# Nanobody mutations at the interface with a polyisoprenoid-binding protein

The target is a polyisoprenoid-binding protein from Pseudomonadota.

Target sequence: MSKTPIAFMLAGLLAAPAFAADTYTADVSHTYPAFEVSHLGFSMGRGRFDKTSAKISLDRTGKKGALDVSIDTASINTGWAKRDDHLRGEDFFNVAKFPAMIYKSTNFKFDGDRLVGVDGELTLLGVTKPVSLTVTGFRCGPHPMNKKELCGADAVASVKRSDFGMKYGLPAIGDDIRISIGIEAFKD

Starting nanobody, numbered sequentially along the chain: QVQLVESGGGLVQPGGSLRLSCAASGFNFSKAYMTWVRQAPGKGPEWIADIYLSRIIYRDDSTKGRFTISRDNAKNTLYLQMTSLKPEDTALYYCTALEIIDPEADYFAEYRGPGTQVTVSS

Modelled complex:
Amino acid sequence: MSKTPIAFMLAGLLAAPAFAADTYTADVSHTYPAFEVSHLGFSMGRGRFDKTSAKISLDRTGKKGALDVSIDTASINTGWAKRDDHLRGEDFFNVAKFPAMIYKSTNFKFDGDRLVGVDGELTLLGVTKPVSLTVTGFRCGPHPMNKKELCGADAVASVKRSDFGMKYGLPAIGDDIRISIGIEAFKD
Amino acid sequence: QVQLVESGGGLVQPGGSLRLSCAASGFNFSKAYMTWVRQAPGKGPEWIADIYLSRIIYRDDSTKGRFTISRDNAKNTLYLQMTSLKPEDTALYYCTALEIIDPEADYFAEYRGPGTQVTVSS
Repeated sequence: MSKTPIAFMLAGLLAAPAFAADTYTADVSHTYPAFEVSHLGFSMGRGRFDKTSAKISLDRTGKKGALDVSIDTASINTGWAKRDDHLRGEDFFNVAKFPAMIYKSTNFKFDGDRLVGVDGELTLLGVTKPVSLTVTGFRCGPHPMNKKELCGADAVASVKRSDFGMKYGLPAIGDDIRISIGIEAFKD
Repeated sequence: QVQLVESGGGLVQPGGSLRLSCAASGFNFSKAYMTWVRQAPGKGPEWIADIYLSRIIYRDDSTKGRFTISRDNAKNTLYLQMTSLKPEDTALYYCTALEIIDPEADYFAEYRGPGTQVTVSS
């Protein structure tokens, strides 16, 4: 007779892990991590990675999320083929051994319902270090053509490449790397 | 063939001054990117200052205003003038050279001297 209360307690324990964050997949054609680095102290050299995949989960009400990014290191593009070949080699990204850079978030930071920051870890050249992103733009809405929910974001970060063991040409090729990221992702 | 030989280190009291020299041979010194680096025991290298084509390109904030890099291309010699020395400046100081091999690909030949010890203590 009191077994009915146990069934209600079990039903209460089945209250949804509908903490189910919405999941998003990055649009590779609108997702480009980019960087700037000092060249001989005369100018900032610039480049990007042309092939980046990411999976995002986002719970704006619960103020939680997760970000998993894989950057194809061979896709580096500074606009000059001989330099890009060198950047793929053992002196820099060593793409034969390390085909991907990986970013995994550990914390999402919100101001109200706006995403303003991401804490996480970058793995580069097999070395994992904490790297925080400052989100400078964040917007979601229906895509004008297909009506699927699209979220876009801009973010910035800074790293020292020597922290990951990338020391070639220091300090003539700068140690401080300014990172700028644009990403667009469709809701799954 | 390529040599970088530092001199001018030693023991100095806090507040003192030293002038380090780096004598270079075996490469085109006047067109090399030259750097002073220091390394204390148990620490990583610290890039102090660099100079290219007689222009100072970088100076580390922690020694800015106390340390001055210069070069004399006629003598193939790089200098570091240090003033207001502090115990935390104690380190092995060495010079490095980057000789540009392929400017389109940013290939450098990298050279390093054995260093000269600077010890600042009372």

All structures and binding outcomes here are computed, and none is measured.

## CDR3 and the target helix around His86

The nanobody carrying Lys31 to Asn and Glu104 to Asp is predicted to bind more avidly than the starting design. Position 31, in CDR1, makes no stable contact with either side chain. In CDR3, Glu104 rests against target Trp80, whereas Asp104 forms a backbone hydrogen bond to target Arg83, and neighboring Pro103 gains one to target His39. The loop may sit better, although neither mutation is tested alone. This mutant becomes the parent sequence.

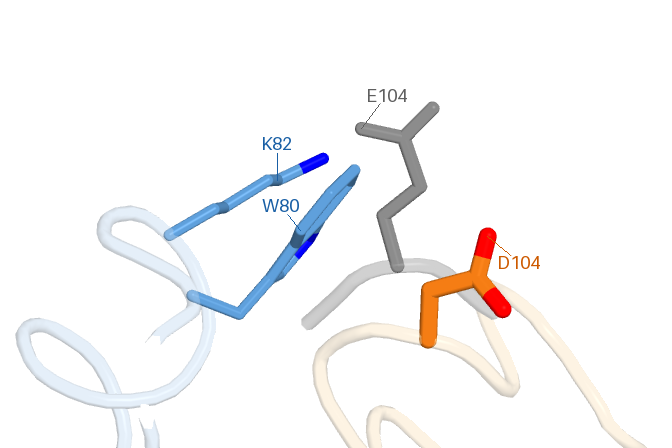
Glu104 to Asp, with the old side chain in gray, the new one in orange, and target Trp80 and Lys82 in blue. Dashes in these pictures mark polar contacts in a single prediction; the description keeps to bonds found in a majority of the models.

The binder with Ala105 to Thr and Tyr107 to Arg is expected to bind about as avidly as the parent sequence. Both CDR3 positions keep their contacts, including those with target His86. Thr105 also reaches target Arg83, but binder Asp102 loses its salt bridge to target Lys82. Gain and loss may cancel, and neither mutation is kept.

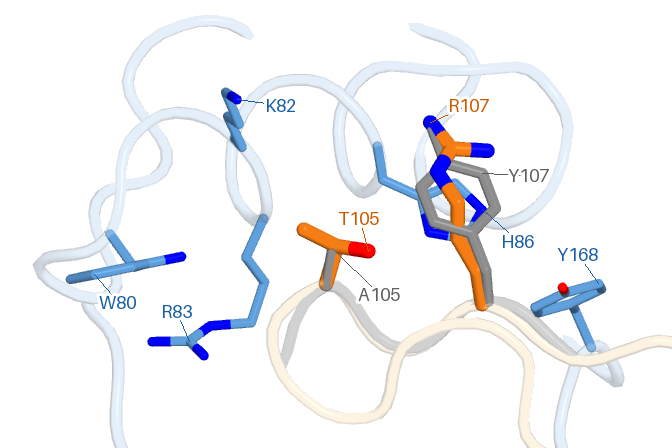
Ala105 to Thr and Tyr107 to Arg, with target Trp80, Lys82, Arg83, His86 and Tyr168.

Following Leu98 to His and Asp106 to Val, the target is predicted to be bound about as well as by the parent sequence. His98, in CDR3, adds a hydrogen bond to the backbone of target Leu170. Val106 gives up the aspartate's hydrogen bond to target His39 and instead touches target Arg83 and Phe92. The parent sequence is unchanged.

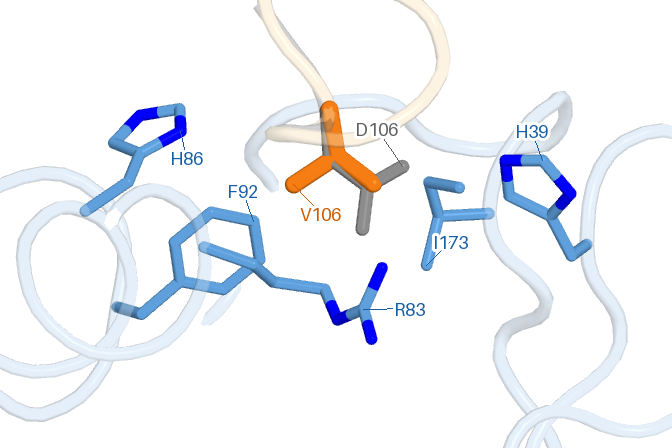
Asp106 to Val, with target His39, Arg83, His86, Phe92 and Ile173.

If we introduce Asp106 to Trp alone, the prediction is tighter binding. The hydrogen bond to target His39 is lost, but the indole lies against target Val37, His39, Arg83, Leu87 and Ile173, and the backbone bond to target His86 persists. A large aromatic side chain probably fills this partly hydrophobic pocket better than a small charged one. Trp106 joins the parent sequence.

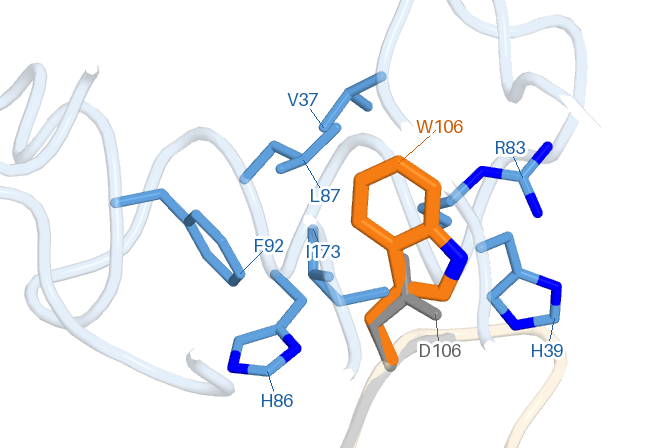
Asp106 to Trp, with target Val37, His39, Arg83, His86, Leu87, Phe92 and Ile173.

## CDR2 and the CDR3 side chains

Tyr52 to Ile is classed by the prediction as affinity-lowering. The CDR2 tyrosine lies against target Leu40 and Phe42, whereas isoleucine makes no lasting contact, presumably because it lacks the ring's reach. New contacts elsewhere, including a hydrogen bond from binder Tyr33 to the backbone of target Leu40, do not appear to compensate. Tyr52 stays.

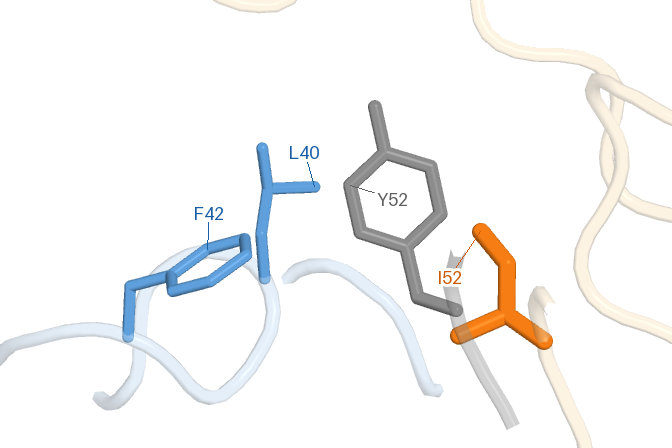
Tyr52 to Ile, with target Leu40 and Phe42.

The mutant with Leu98 to Ile and Trp106 to His is predicted to bind far less avidly than the parent sequence. Ile98 loses target Gly169, and binder Phe108 loses target Ala172. His106 touches target Phe92 but no longer reaches target Val37, His39 or Leu87. Poorer packing at both sites may explain the large drop, and the pair is discarded.

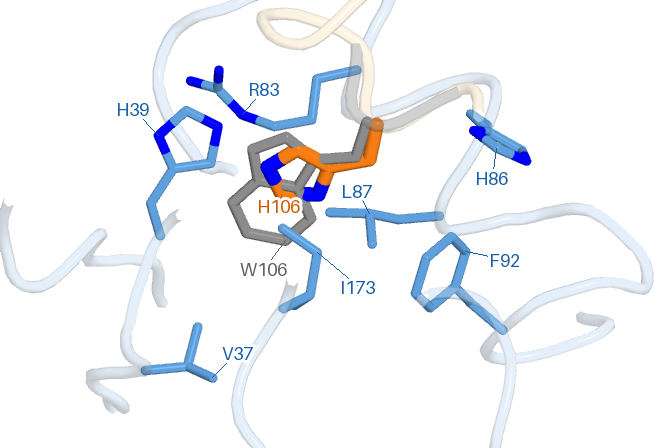
Trp106 to His, with target Val37, His39, Arg83, His86, Leu87, Phe92 and Ile173.

The binder with Tyr52 to Phe and Asp102 to Ser is expected to bind less avidly than the parent sequence. Phe52 preserves the ring contacts with target Leu40 and Phe42, but neutral Ser102 cannot form the salt bridge to target Lys82. Binder Phe108 also loses its packing against target Tyr168, while binder Asp104 gains a hydrogen bond to target Trp80. Neither mutation is kept.

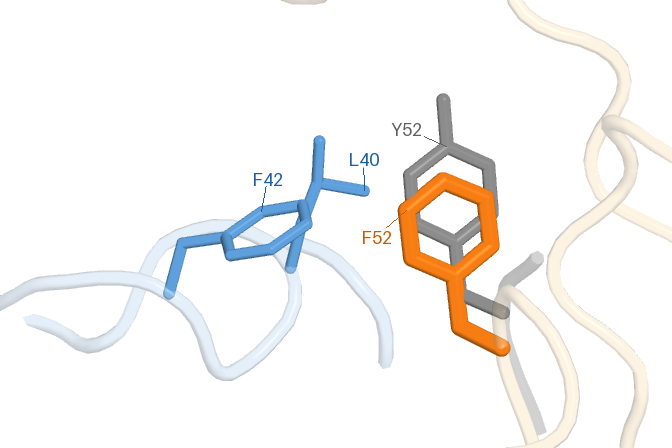
Tyr52 to Phe, with target Leu40 and Phe42.

Following Tyr52 to Phe and Asp102 to Glu, modelled binding is about as good as that of the parent sequence, which is retained. Phe52 again holds its contacts, and Glu102 maintains the salt bridge to target Lys82. This mutant differs from the preceding one only at position 102, suggesting that the negative charge matters there and that either acidic side chain can supply it.

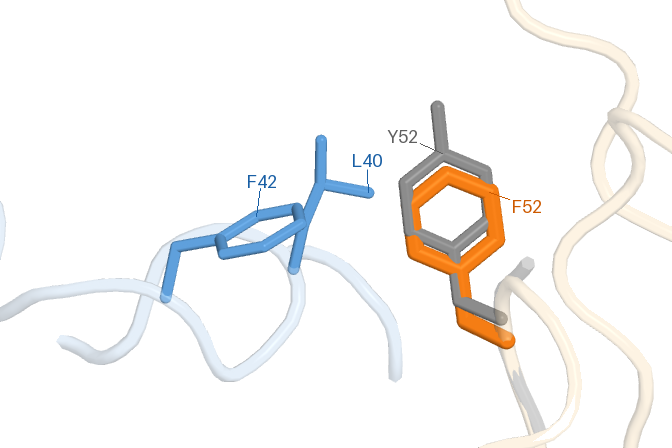
Tyr52 to Phe, beside target Leu40 and Phe42.

## CDR3, the His39 pocket and the Tyr168 loop

If we introduce Arg55 to Glu and Phe108 to Ile, the prediction is looser binding. Arg55, in CDR2, only grazes target Gly41 and Phe42, and Glu55 has no stable contact. Ile108 keeps the backbone bond to target Tyr168 but loses target Ala172, while binder Leu98 and Glu110 both lose contact with target Gly169. The phenyl ring may help seat CDR3 against this loop, though the charge reversal could also contribute. The pair is dropped.

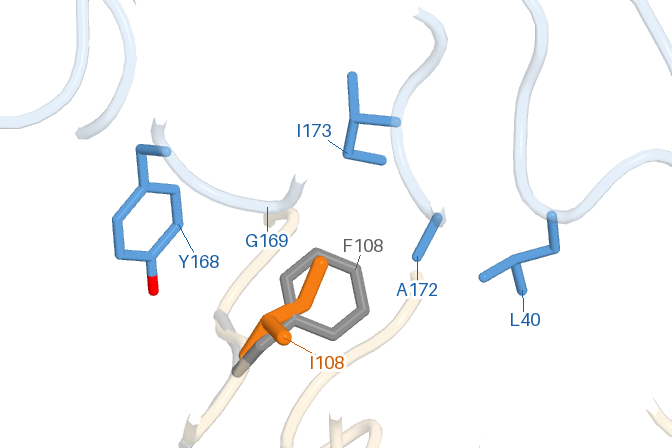
Phe108 to Ile, with target Leu40, Tyr168, Gly169, Ala172 and Ile173.

The combination of Asn31 to Glu and Trp106 to Asp is computed to be affinity-lowering and is not kept. Position 31 still has no stable contact. Asp106 recovers its hydrogen bond to target His39 but gives up the packing with target Val37, Arg83 and Leu87, which suggests that filling the pocket is worth more than that bond.

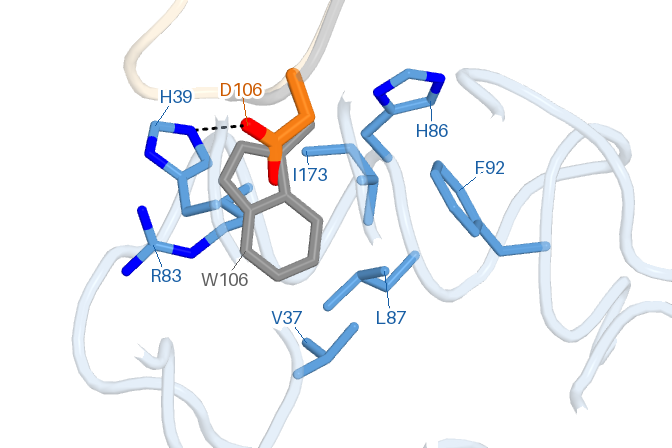
Trp106 to Asp, with target Val37, His39, Arg83, His86, Leu87, Phe92 and Ile173.

The mutant with Ala105 to Thr and Trp106 to Asp is predicted to bind less avidly than the parent sequence. Asp106 again forfeits most of the indole's contacts. As before, Thr105 reaches target Arg83 while the salt bridge between binder Asp102 and target Lys82 disappears. Threonine apparently cannot make up for the emptier pocket, and the parent sequence stands.

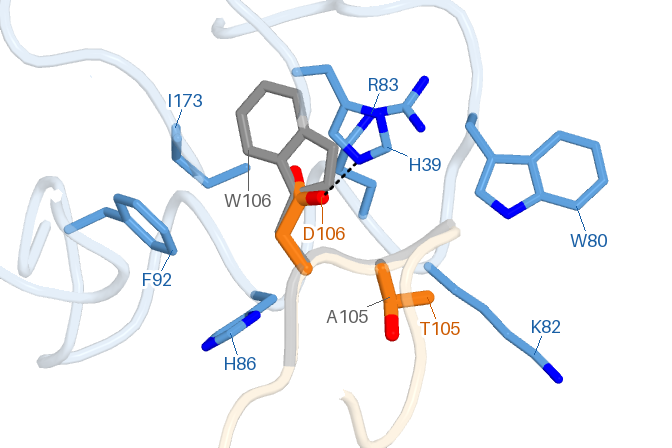
Trp106 to Asp and Ala105 to Thr, with target His39, Trp80, Lys82, Arg83, His86, Phe92 and Ile173.

The binder with Leu98 to Tyr and Glu110 to Arg is expected to bind far less avidly than the parent sequence. Tyr98 trades target Ala172 for target Leu170 and Pro171, and hydrogen-bonds to the Leu170 backbone. Arg110, late in CDR3, loses the glutamate's contact with target Tyr168 and its bond to the backbone of target Gly169. Added bulk or reversed charge could be responsible, and both mutations are discarded.

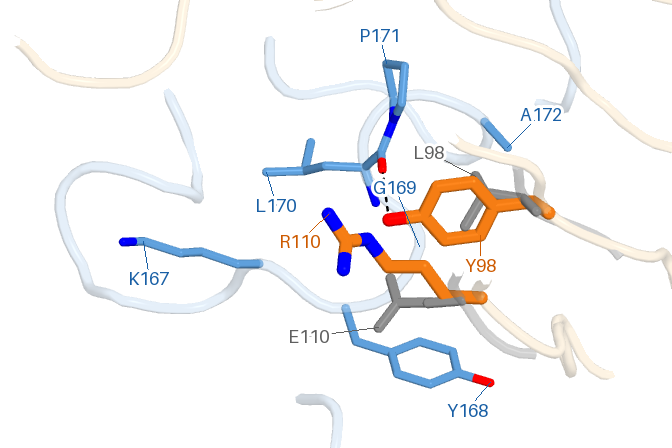
Leu98 to Tyr and Glu110 to Arg, with target residues Lys167 through Ala172.

Following Trp106 to Tyr and Tyr107 to Leu, the target is predicted to be bound less well than by the parent sequence. Tyr106 occupies much of the pocket and touches target Phe92, but misses target Val37. Leu107 still meets target His86, while binder Tyr52 loses target Phe42. The smaller ring at 106 may fit less fully, although its effect is not isolated. Neither mutation is carried forward.

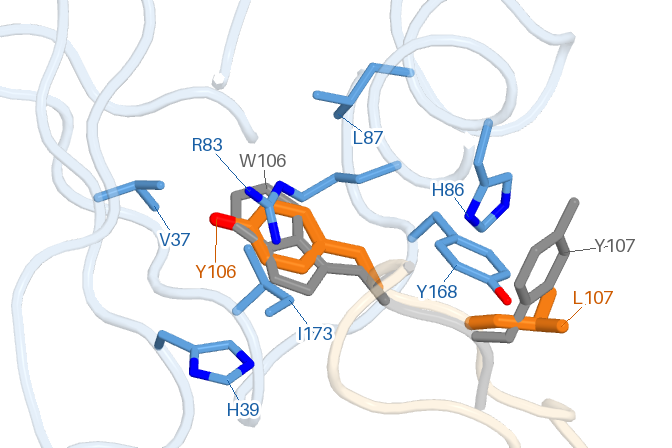
Trp106 to Tyr and Tyr107 to Leu, with target Val37, His39, Arg83, His86, Leu87, Tyr168 and Ile173.

If we introduce Leu98 to Tyr and Phe108 to Met, the computed result is looser binding. Tyr98 adds contacts with target Leu170 and Pro171. Met108, like isoleucine, misses target Ala172, and the bond from binder Glu110 to target Gly169 is again lost. This is consistent with a preference for a flat ring at 108, and the parent sequence is retained.

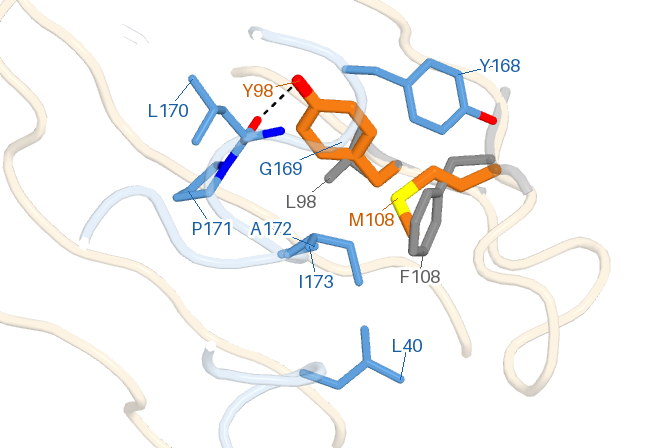
Phe108 to Met and Leu98 to Tyr, with target Leu40 and Tyr168 through Ile173.

## The edges of the interface

The combination of Pro103 to Lys and Ala105 to Tyr is predicted to be strongly affinity-lowering. Both positions keep their backbone hydrogen bonds, and Tyr105 adds target Trp80 and Arg83, but binder Asp102 loses its salt bridge. That loss also occurs in an earlier neutral mutant, so it is unlikely to be the whole cause. Lost proline rigidity, positive charge near target Lys82 or crowding by tyrosine may contribute. The pair is rejected.

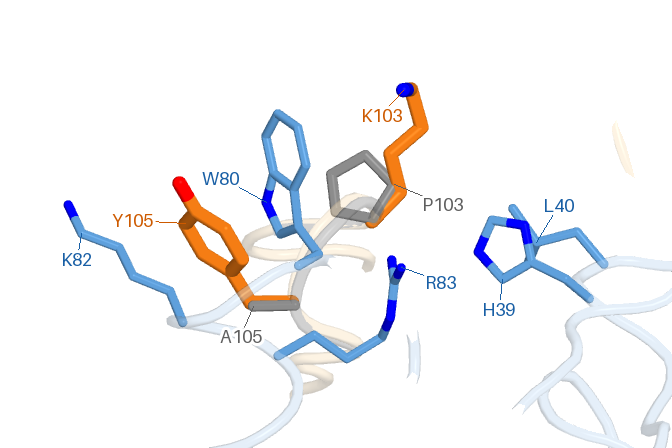
Ala105 to Tyr and Pro103 to Lys, with target His39, Leu40, Trp80, Lys82 and Arg83.

The mutant with Ile57 to Lys and Glu110 to Tyr is predicted to bind more avidly than the parent sequence. Neither new side chain holds a stable contact: position 57, in CDR2, loses target Gly41, and position 110 loses target Tyr168 and Gly169. Elsewhere, binder Tyr33 and Arg55 gain hydrogen bonds to the backbone of target Leu40, and Arg55 settles against target Gly41. Binder Trp47 and Tyr52 lose target Pro171 and Phe42, respectively. The local contacts do not explain the gain, which may reflect a shift in how the nanobody sits. Both mutations are kept.

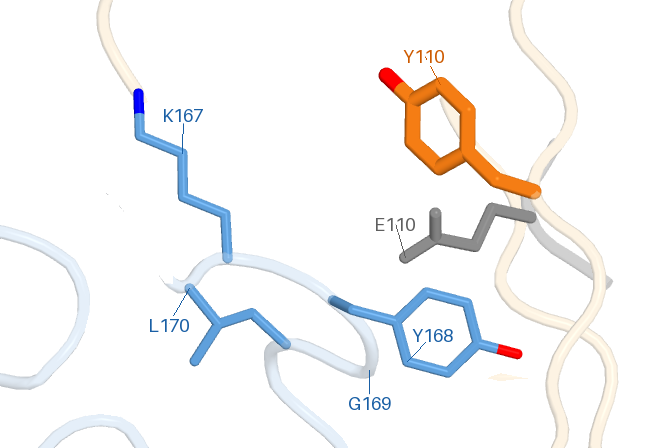
Glu110 to Tyr, with target Lys167, Tyr168, Gly169 and Leu170.

## The interface as a whole

The best design carries Lys31 to Asn, Ile57 to Lys, Glu104 to Asp, Asp106 to Trp and Glu110 to Tyr. It is predicted to bind far better than the starting nanobody, and its interface is modelled with confidence.

Final sequence: QVQLVESGGGLVQPGGSLRLSCAASGFNFSNAYMTWVRQAPGKGPEWIADIYLSRIKYRDDSTKGRFTISRDNAKNTLYLQMTSLKPEDTALYYCTALEIIDPDAWYFAYYRGPGTQVTVSS

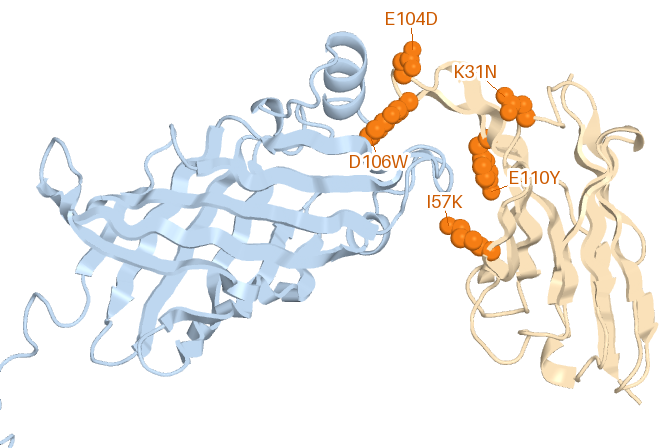
The final complex, with the target in pale blue, the binder in pale orange and the side chains that differ from the start as orange spheres.

The predictions favor a binder whose CDR3 carries the interface. The clearest preference is for tryptophan at 106, in the pocket lined by target Val37, His39, Arg83, Leu87, Phe92 and Ile173. Paired mutations also point to an acidic residue at 102 facing target Lys82, and to Phe108 and Leu98 against the target loop around Gly169. Binder Pro103, Asp104 and Ala105 supply backbone hydrogen bonds. Outside CDR3, an aromatic ring at 52 is preferred to isoleucine, although that position is no longer a main contact in the final design, where binder Tyr33 and Arg55 hold the backbone of target Leu40.

The predictions argue against smaller side chains at 106 and against removing the charge at 102. With less certainty, because the mutations come in pairs, they disfavor nonaromatic residues at 108, isoleucine or tyrosine at 98, glutamate at 55, arginine at 110, and lysine at 103 together with tyrosine at 105.